The target was a prenyltransferase alpha-alpha toroid domain-containing protein from a Candidatus Bathyarchaeota archaeon.

Target sequence: MLLKETLDYVRACEKPYGGFTVVPNTSTPYMEHVYYGVSTLNLLGGRLKYPNQTTELVLKCQNANSGFARSDVGISTFEDTFYAVSILKTIEERWLFA

Starting minibinder sequence: MKYLEKFLEKMNFDPDFLKQLIENPELFLKMVEILPEKLLKIFAKNFLSGIERYLGEGGAEKVKKEFIALVDENDVENKELVKKILQ

Predicted structure:
């Protein structure tokens, strides 16, 4: 019961264009929030509604140099790179694999 | 792991990105925690190539020793893994 309510809330924060926000009225998913949303769904046995879109969003944050930024208009940080790698690993292992 | 493997193979460490990791080696250890050994070897190969390019062979050896020394001596398995991937 409490688990289902948590899953429903996290899924309500998932965006059809990919990623997650903290509140419904913000439109820009940041890498940190996508990481926490994906990690929460994975931990609780849920699934992304939009796994392809989330993958695409994360890949748009990749810069030519080596890594990922917090958004598609930022510089790479290793912290955001760790988040991106963890997100992609989870999606490929659990939700996009076929 | 097709996407992740391709990303790691194409990873090109520039000086600013290398500096972030060298100055914050705990972030390297976070990657060790989440990646299987096959992917860790790819990641480490590109990291070591970048270190040698910008710090030379002597600088690369110092960084390797520093990163290995950060692993808890009591975590023998993790220490041996880090040594292996940084060869």
């Amino acid at each position: 019961m409490l688990l289902k309510e948590t899953l429903d809330y996290v899924r309500a924060c998932e965006k059809p264009y990919g990623g997650f926000t903290v509140v419904p009225n913000t439109s820009t998913p940041y890498m940190e929030h996508v990481y926490y949303g994906v990690s929460t769904l994975n931990l609780l046995g849920g699934r992304l509604k939009y796994p392809n879109q989330t993958t695409e969003l994360v890949l748009k944050c990749q810069n030519a140099n080596s890594g990922f930024a917090r958004s598609d208009v930022g510089i790479s940080t290793f912290e955001d790179t760790f988040y991106a790698v963890s997100i992609l690993k989870t999606i490929e292992e659990r939700w996009l694999f076929a | 792991m097709k996407y992740l493997e391709k990303f790691l193979e194409k990873m090109n460490f520039d000086p600013d990105f290398l500096k972030q990791l060298i100055e914050n080696p705990e972030l390297f250890l976070k990657m060790v925690e989440i990646l299987p050994e096959k992917l860790l070897k790819i990641f480490a190969k590109n990291f070591l190539s970048g270190i040698e390019r910008y710090l030379g062979e002597g600088g690369a050896e110092k960084v390797k020793k520093e990163f290995i020394a950060l692993v808890d001596e009591n975590d023998v398995e993790n220490k041996e893994l880090v040594k292996k991937i940084l060869q």

All structures and binding outcomes described here were predicted by computation, and none was measured.

In the first round, the binder substitution K10→N was predicted to be neutral. K10, in the binder's first helix, had made no consistent contact with the target, and the asparagine only grazed target N65. Binder Y3 also lost its contact with target E92. The starting design remained the reference.

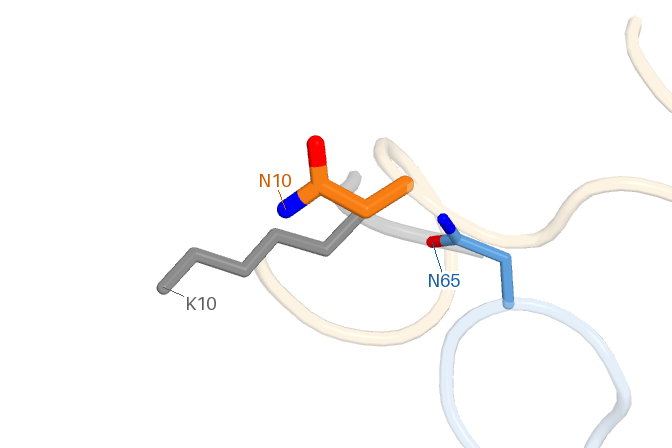
K10→N beside target N65, with the old side chain in gray, the new one in orange and target residues in blue. Here and below, any dashes link polar atoms that lie close in one sampled model; the description keeps to bonds found in a majority of the models.

I34→D ranked worse and was discarded. In the binder's third helix, I34 had rested against target F82, V85 and S86, with a backbone hydrogen bond to K89. The aspartate could not be placed reliably, so its contacts were unknown. A charged group would plausibly be costly to bury against this largely nonpolar patch of target helix.

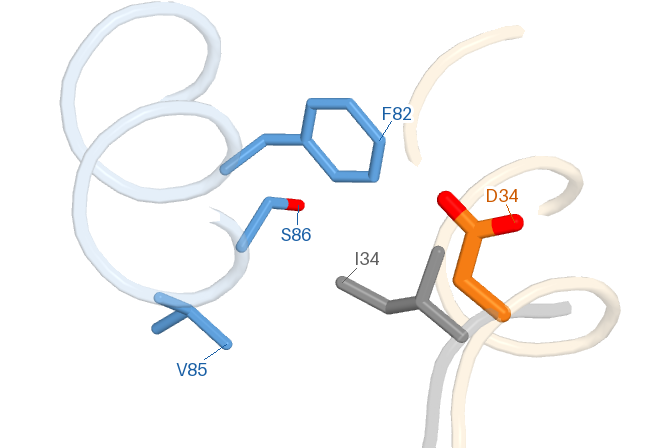
I34→D with target F82, V85 and S86.

F17→M came out ahead in the prediction and became the reference. The phenylalanine, in the binder's second helix, had contacted target G67, T77, F78 and T81. Methionine kept T77 and F78 and reached S76 in place of the other two, while binder F13 gained a contact with target F78. A flexible nonpolar chain may have fitted here more easily than a rigid ring, leaving room for its neighbor to approach.

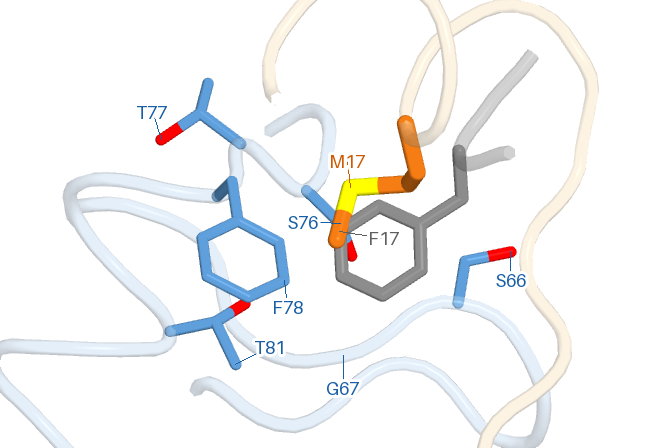
F17→M among target S66, G67, S76, T77, F78 and T81.

Q20→N left the ranking essentially unchanged and was not retained. Q20, also in the second helix, had touched target T77 and hydrogen-bonded to the backbone of F78. The shorter amide kept the hydrogen bond but lost T77. Elsewhere, binder M11 gained target G67, while binder Y3 and M17 lost target L59 and F78, respectively. Keeping the backbone bond may have been enough to make the shortening tolerable.

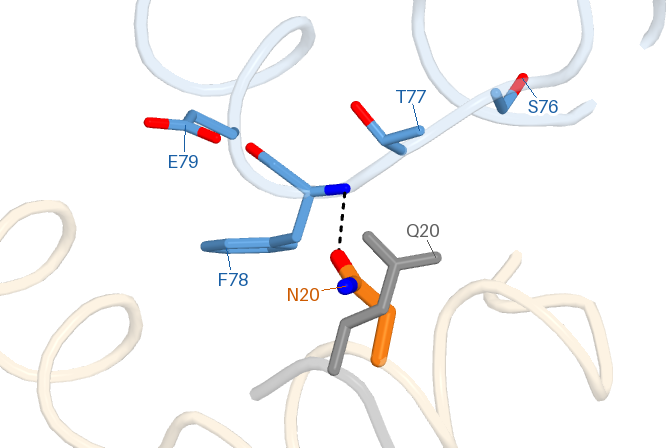
Q20→N next to target S76, T77, F78 and E79.

The prediction for F7→L was neutral, and the reference kept its phenylalanine. From the binder's first helix, that ring had spanned target Q62, F68, T81 and V85, whereas leucine contacted only F68. The narrower footprint carried no evident penalty, which suggested that an aromatic ring was not required here.

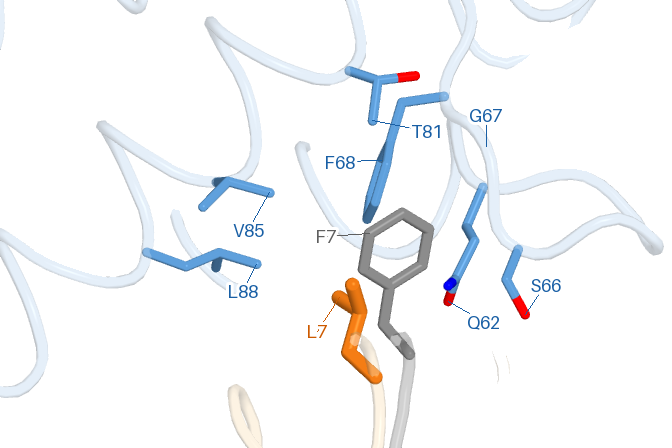
F7→L with target Q62, F68, T81, V85 and nearby residues.

L21→Y ranked far worse and was rejected. L21, in the binder's second helix, had lain against target F78, as did binder L27, M31 and F43. The model gave no dependable position for the tyrosine. Its larger ring and polar hydroxyl may have been incompatible with the close nonpolar packing around F78, although no specific clash could be identified.

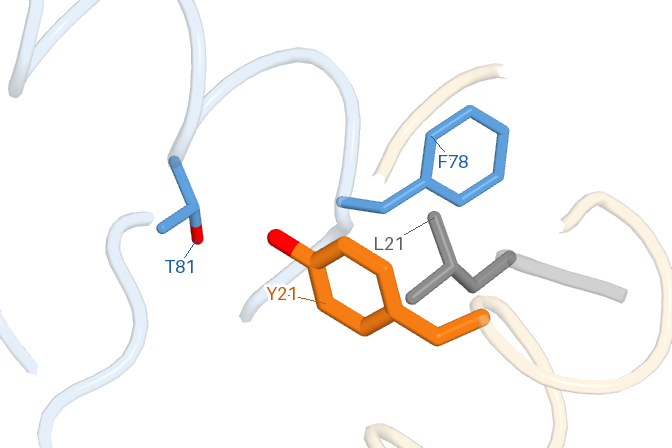
L21→Y near target F78 and T81.

M11→A came out level with the reference and was set aside. The methionine, in the loop after the binder's first helix, had contacted target F78 in the reference model, and alanine merely brushed S66. Removing most of the side chain with so little effect implied that this methionine contributed little on balance.

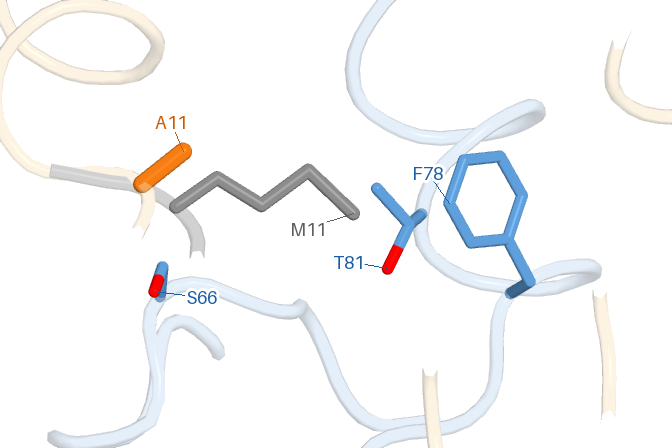
M11→A with target S66, F78 and T81.

K10→G made no appreciable difference to the ranking and was not kept. Where the binder's lysine had lacked a stable contact, glycine came marginally within reach of target S66, and binder F13 lost its contact with target F78. Together with the asparagine variant, this suggested that the lysine side chain was dispensable.

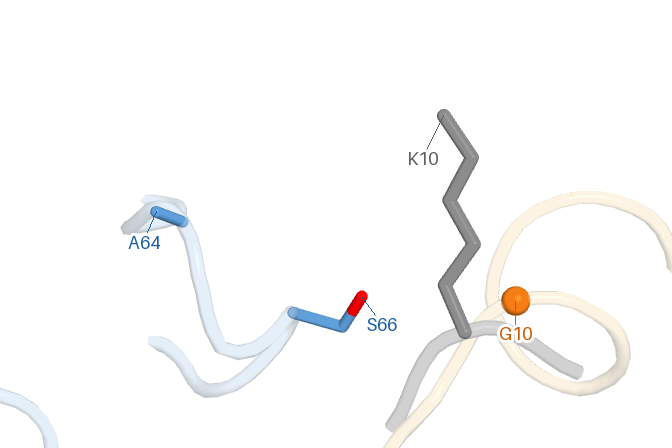
K10→G near target A64 and S66.

Y3→Q was predicted to be neutral, so the tyrosine stayed. Near the start of the binder's first helix, Y3 had leaned on target L59, while glutamine made only glancing contacts with T55, L59 and E92. The ring's nonpolar contact with the leucine therefore appeared to matter little.

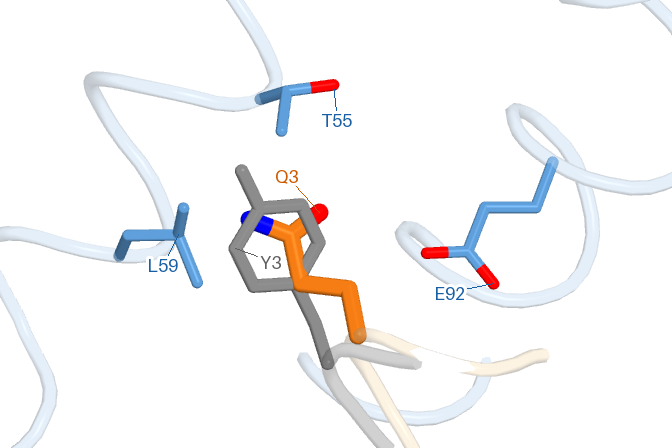
Y3→Q with target T55, L59 and E92.

With K30→W, the design ranked alongside the reference, which was retained. Both lysine and tryptophan reached target F82 from the binder's third helix. The large ring found no new partner, and binder F13 and M17 lost their contacts with target F78 and S76, respectively. The aliphatic part of the lysine may already have covered F82 adequately.

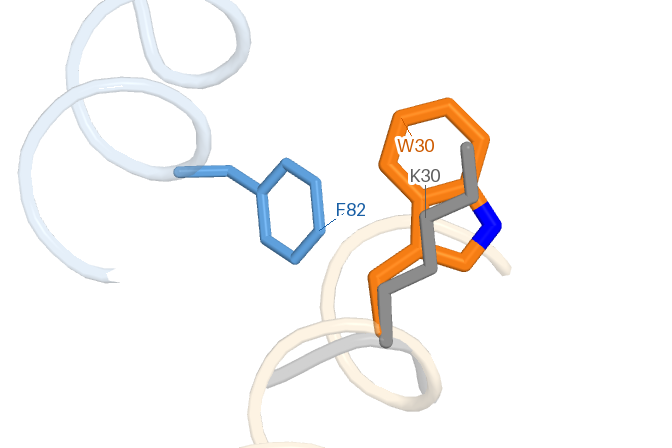
K30→W beside target F82.

The paired substitution K2→N + F7→Y came out neither ahead nor behind and was not adopted. At binder position 2, both residues only skimmed target E92. The tyrosine preserved the phenylalanine's contacts with target Q62, F68 and V85, exchanged T81 for S66, and hydrogen-bonded to the S66 backbone. The new bond brought the pair no net predicted advantage, possibly because a hydroxyl must give up water to form it.

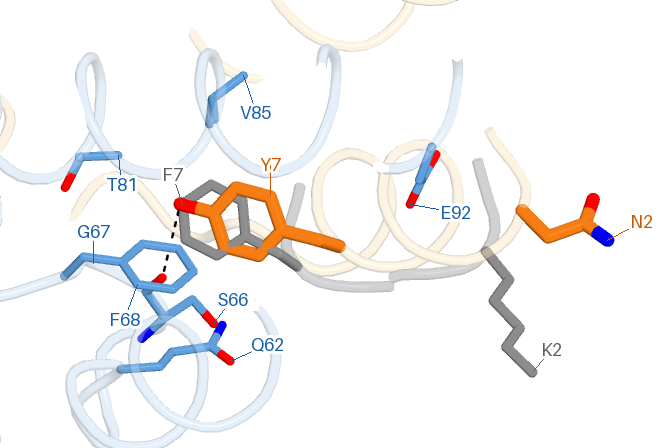
K2→N + F7→Y with target Q62, S66, F68, V85, E92 and neighboring residues.

F7→I was predicted to be beneficial and joined M17 in the reference. Isoleucine kept target F68 and reached L59, giving up the ring's contacts with Q62, T81 and V85. In the adjoining binder loop, M11 gained target G67 and T81, and N12 formed a hydrogen bond to the backbone of target N65. Binder Y3 lost target L59, and binder I34 lost target V85. Because leucine had been neutral, smaller size alone could not account for the result. The branch close to isoleucine's backbone may have let the helix and loop settle more favorably against the target.

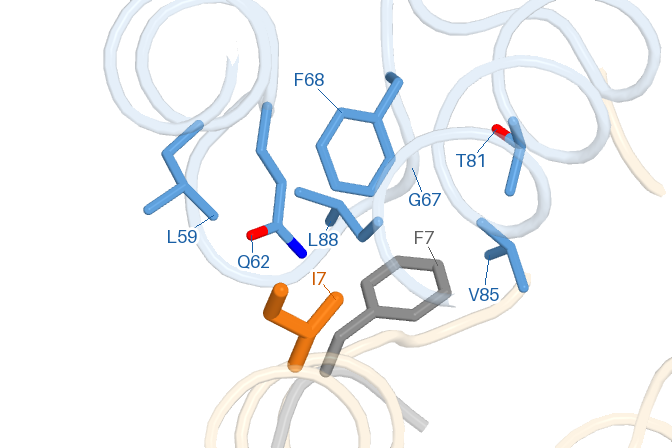
F7→I with target L59, F68 and the surrounding Q62, G67, T81, V85 and L88.

M11→L + Q20→E ranked better, and both substitutions were carried forward. In the binder's loop, M11 had contacted target S66, G67 and T81, of which leucine retained only T81. Binder Q20 had hydrogen-bonded to the backbone of target F78. Glutamate bonded to the backbones of both F78 and E79 and lay against T77 and F78. A carboxylate is well suited to accepting bonds from backbone NH groups near the start of a helix, which may have outweighed the nearby negative charge of target E79.

Contacts also shifted elsewhere. The backbones of binder I7 and K10 gained hydrogen bonds to target Q62 and S66, respectively, while those from binder N12 to target N65 and from binder D14 to target S66 disappeared. Binder Y3 regained target L59, and binder M17 no longer touched target G67. Neither substitution was tested alone, so the improvement belonged to the pair.

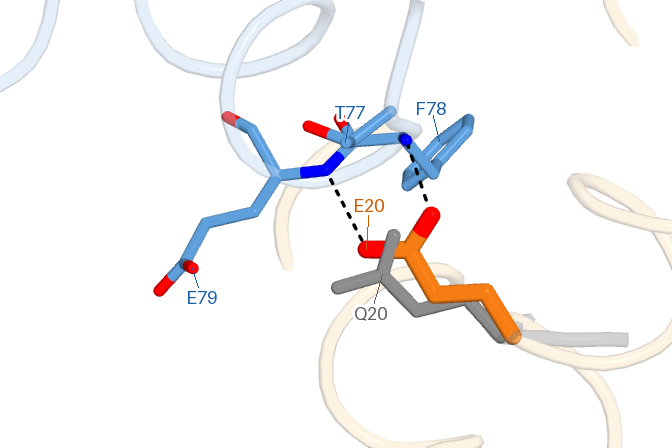
Q20→E with target T77, F78 and E79.

The design carrying L4→V + N12→E came out ahead in the prediction and replaced the reference. In the binder's first helix, valine touched the same target residues as leucine had: V85, L88 and K89. In the loop, N12 had hydrogen-bonded to the backbone of target N65, while E12 lay against N65 and made a backbone-to-backbone bond with it. Binder I7 moved its backbone bond from target Q62 to S66 and lost L59, and binder K10 lost its bond to S66. Binder L11 gained a contact with target S66, and binder D14 gained a hydrogen bond to target N65. A closer fit along the target's N65–S66 loop was a possible explanation, but the two substitutions could not be separated.

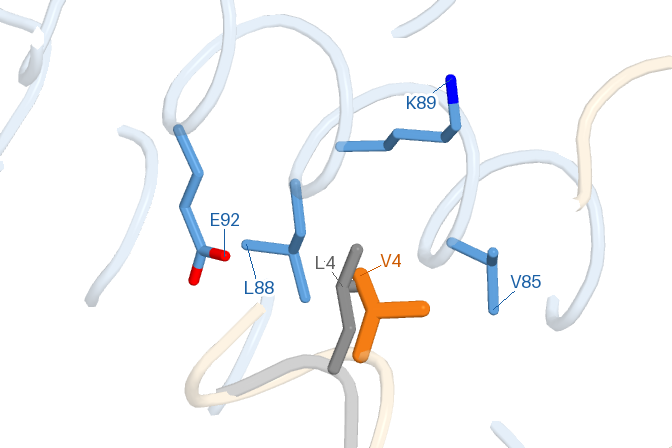
L4→V with target V85, L88, K89 and E92.

I7→H + L21→V was predicted to be deleterious and was dropped. Binder I7 had contacted target F68 and bonded through its backbone to S66, whereas histidine touched only L59. Valine at binder position 21 still reached target F78. Binder L11 lost target S66, and binder E12 and D14 lost their hydrogen bonds to target N65. New contacts from D14 to target S66 and from binder M17 to target G67 and S76 evidently did not compensate. The polar histidine, the shorter valine or both could have been responsible.

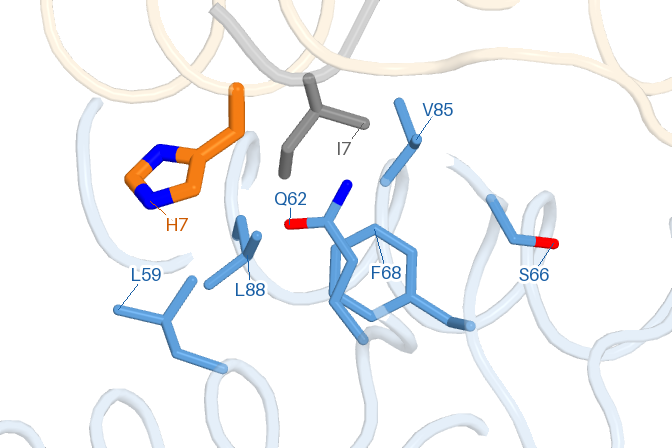
I7→H with target L59, S66, F68 and neighboring residues.

The binder substitutions I68→V + E77→K had no clear effect on the ranking and were not retained. Position 68 lay in the binder's fifth helix and position 77 in a loop, and neither engaged the target consistently before or after. Their separation from the interface probably explained why even a charge reversal went unnoticed.

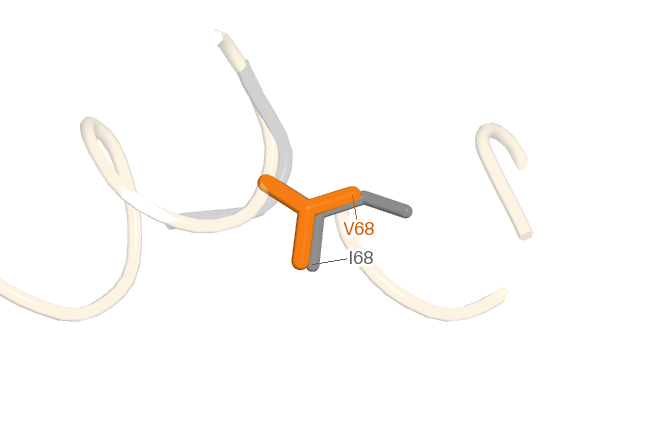
Binder I68→V, with no target residue close enough to be drawn.

L21→T came out behind in the prediction, and the reference kept leucine. Threonine still contacted target F78, but binder I7 and L11 lost their interactions with target S66, and binder E12 lost its backbone bond to target N65. Binder V4 gained a backbone bond to target E92, and binder M17 gained target G67 and S76. A short, partly polar side chain may have supported F78 less well and allowed the binder to shift. Along with the tyrosine result, this pointed to a need for both suitable size and nonpolar character at position 21.

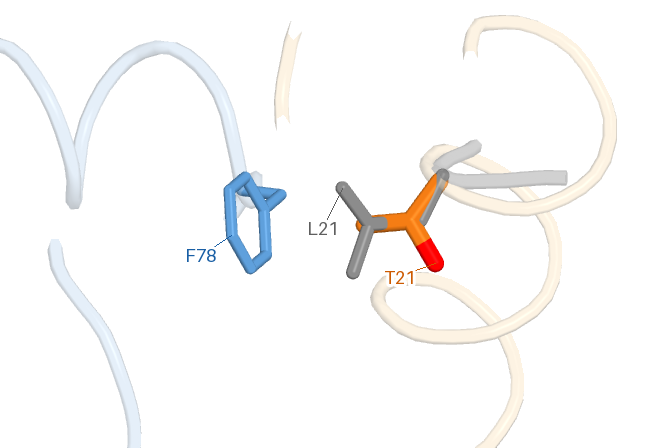
L21→T beside target F78.

K2→S was predicted to be neutral and was not incorporated. The backbone of binder K2 had hydrogen-bonded to target E92, which serine approached only loosely, and binder M1 lost its contacts with target K89 and E93. These interactions at the binder's N-terminus appeared to contribute little.

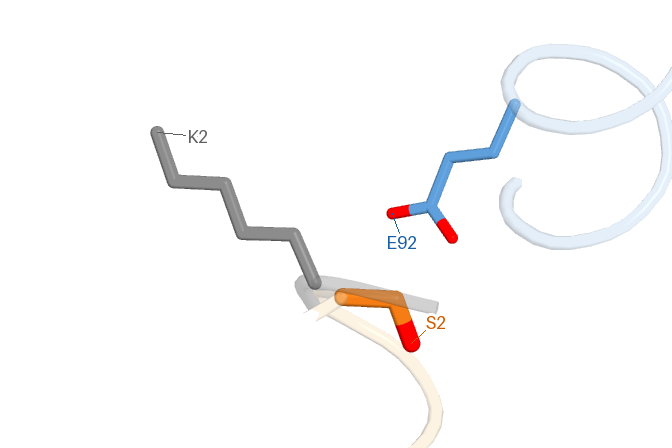
K2→S beside target E92.

The best design overall carried L4→V + F7→I + M11→L + N12→E + F17→M + Q20→E. It ranked far better than the starting design, and its interface was predicted with confidence.

Final sequence: MKYVEKILEKLEFDPDMLKELIENPELFLKMVEILPEKLLKIFAKNFLSGIERYLGEGGAEKVKKEFIALVDENDVENKELVKKILQ

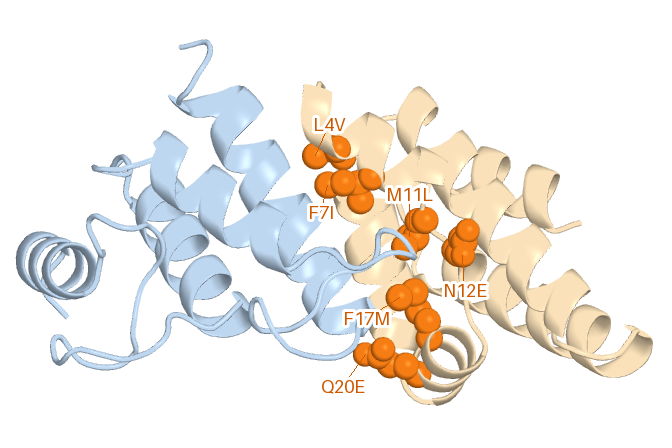
The final complex, with the target in pale blue, the binder in pale orange and the side chains that differ from the start as orange spheres.

Taken together, the predictions favored a nonpolar binder surface around target F78, F82 and V85. Binder F13, M17, L21, L27, M31 and F43 surrounded F78, while V4, K30, M31 and I34 covered the stretch of target helix from F82 to K89. Methionine was preferred to phenylalanine at binder position 17, and isoleucine to phenylalanine at position 7, facing target F68. Leucine was the best residue tried at position 21, and isoleucine was preferred to aspartate at position 34.

Around this core, the favored design placed polar groups against the target's backbone and loops. Binder E20 bonded to the backbone of target F78 and E79, and binder I7, E12 and D14 bonded to target S66 or N65. V4, L11, E12 and E20 were supported only as members of pairs. The substitutions tried at binder positions 2, 3, 10, 30, 68 and 77 made little difference. The predictions argued against a negative charge at position 34, against either a bulky or a short polar residue at position 21, and against combining histidine at position 7 with valine at position 21.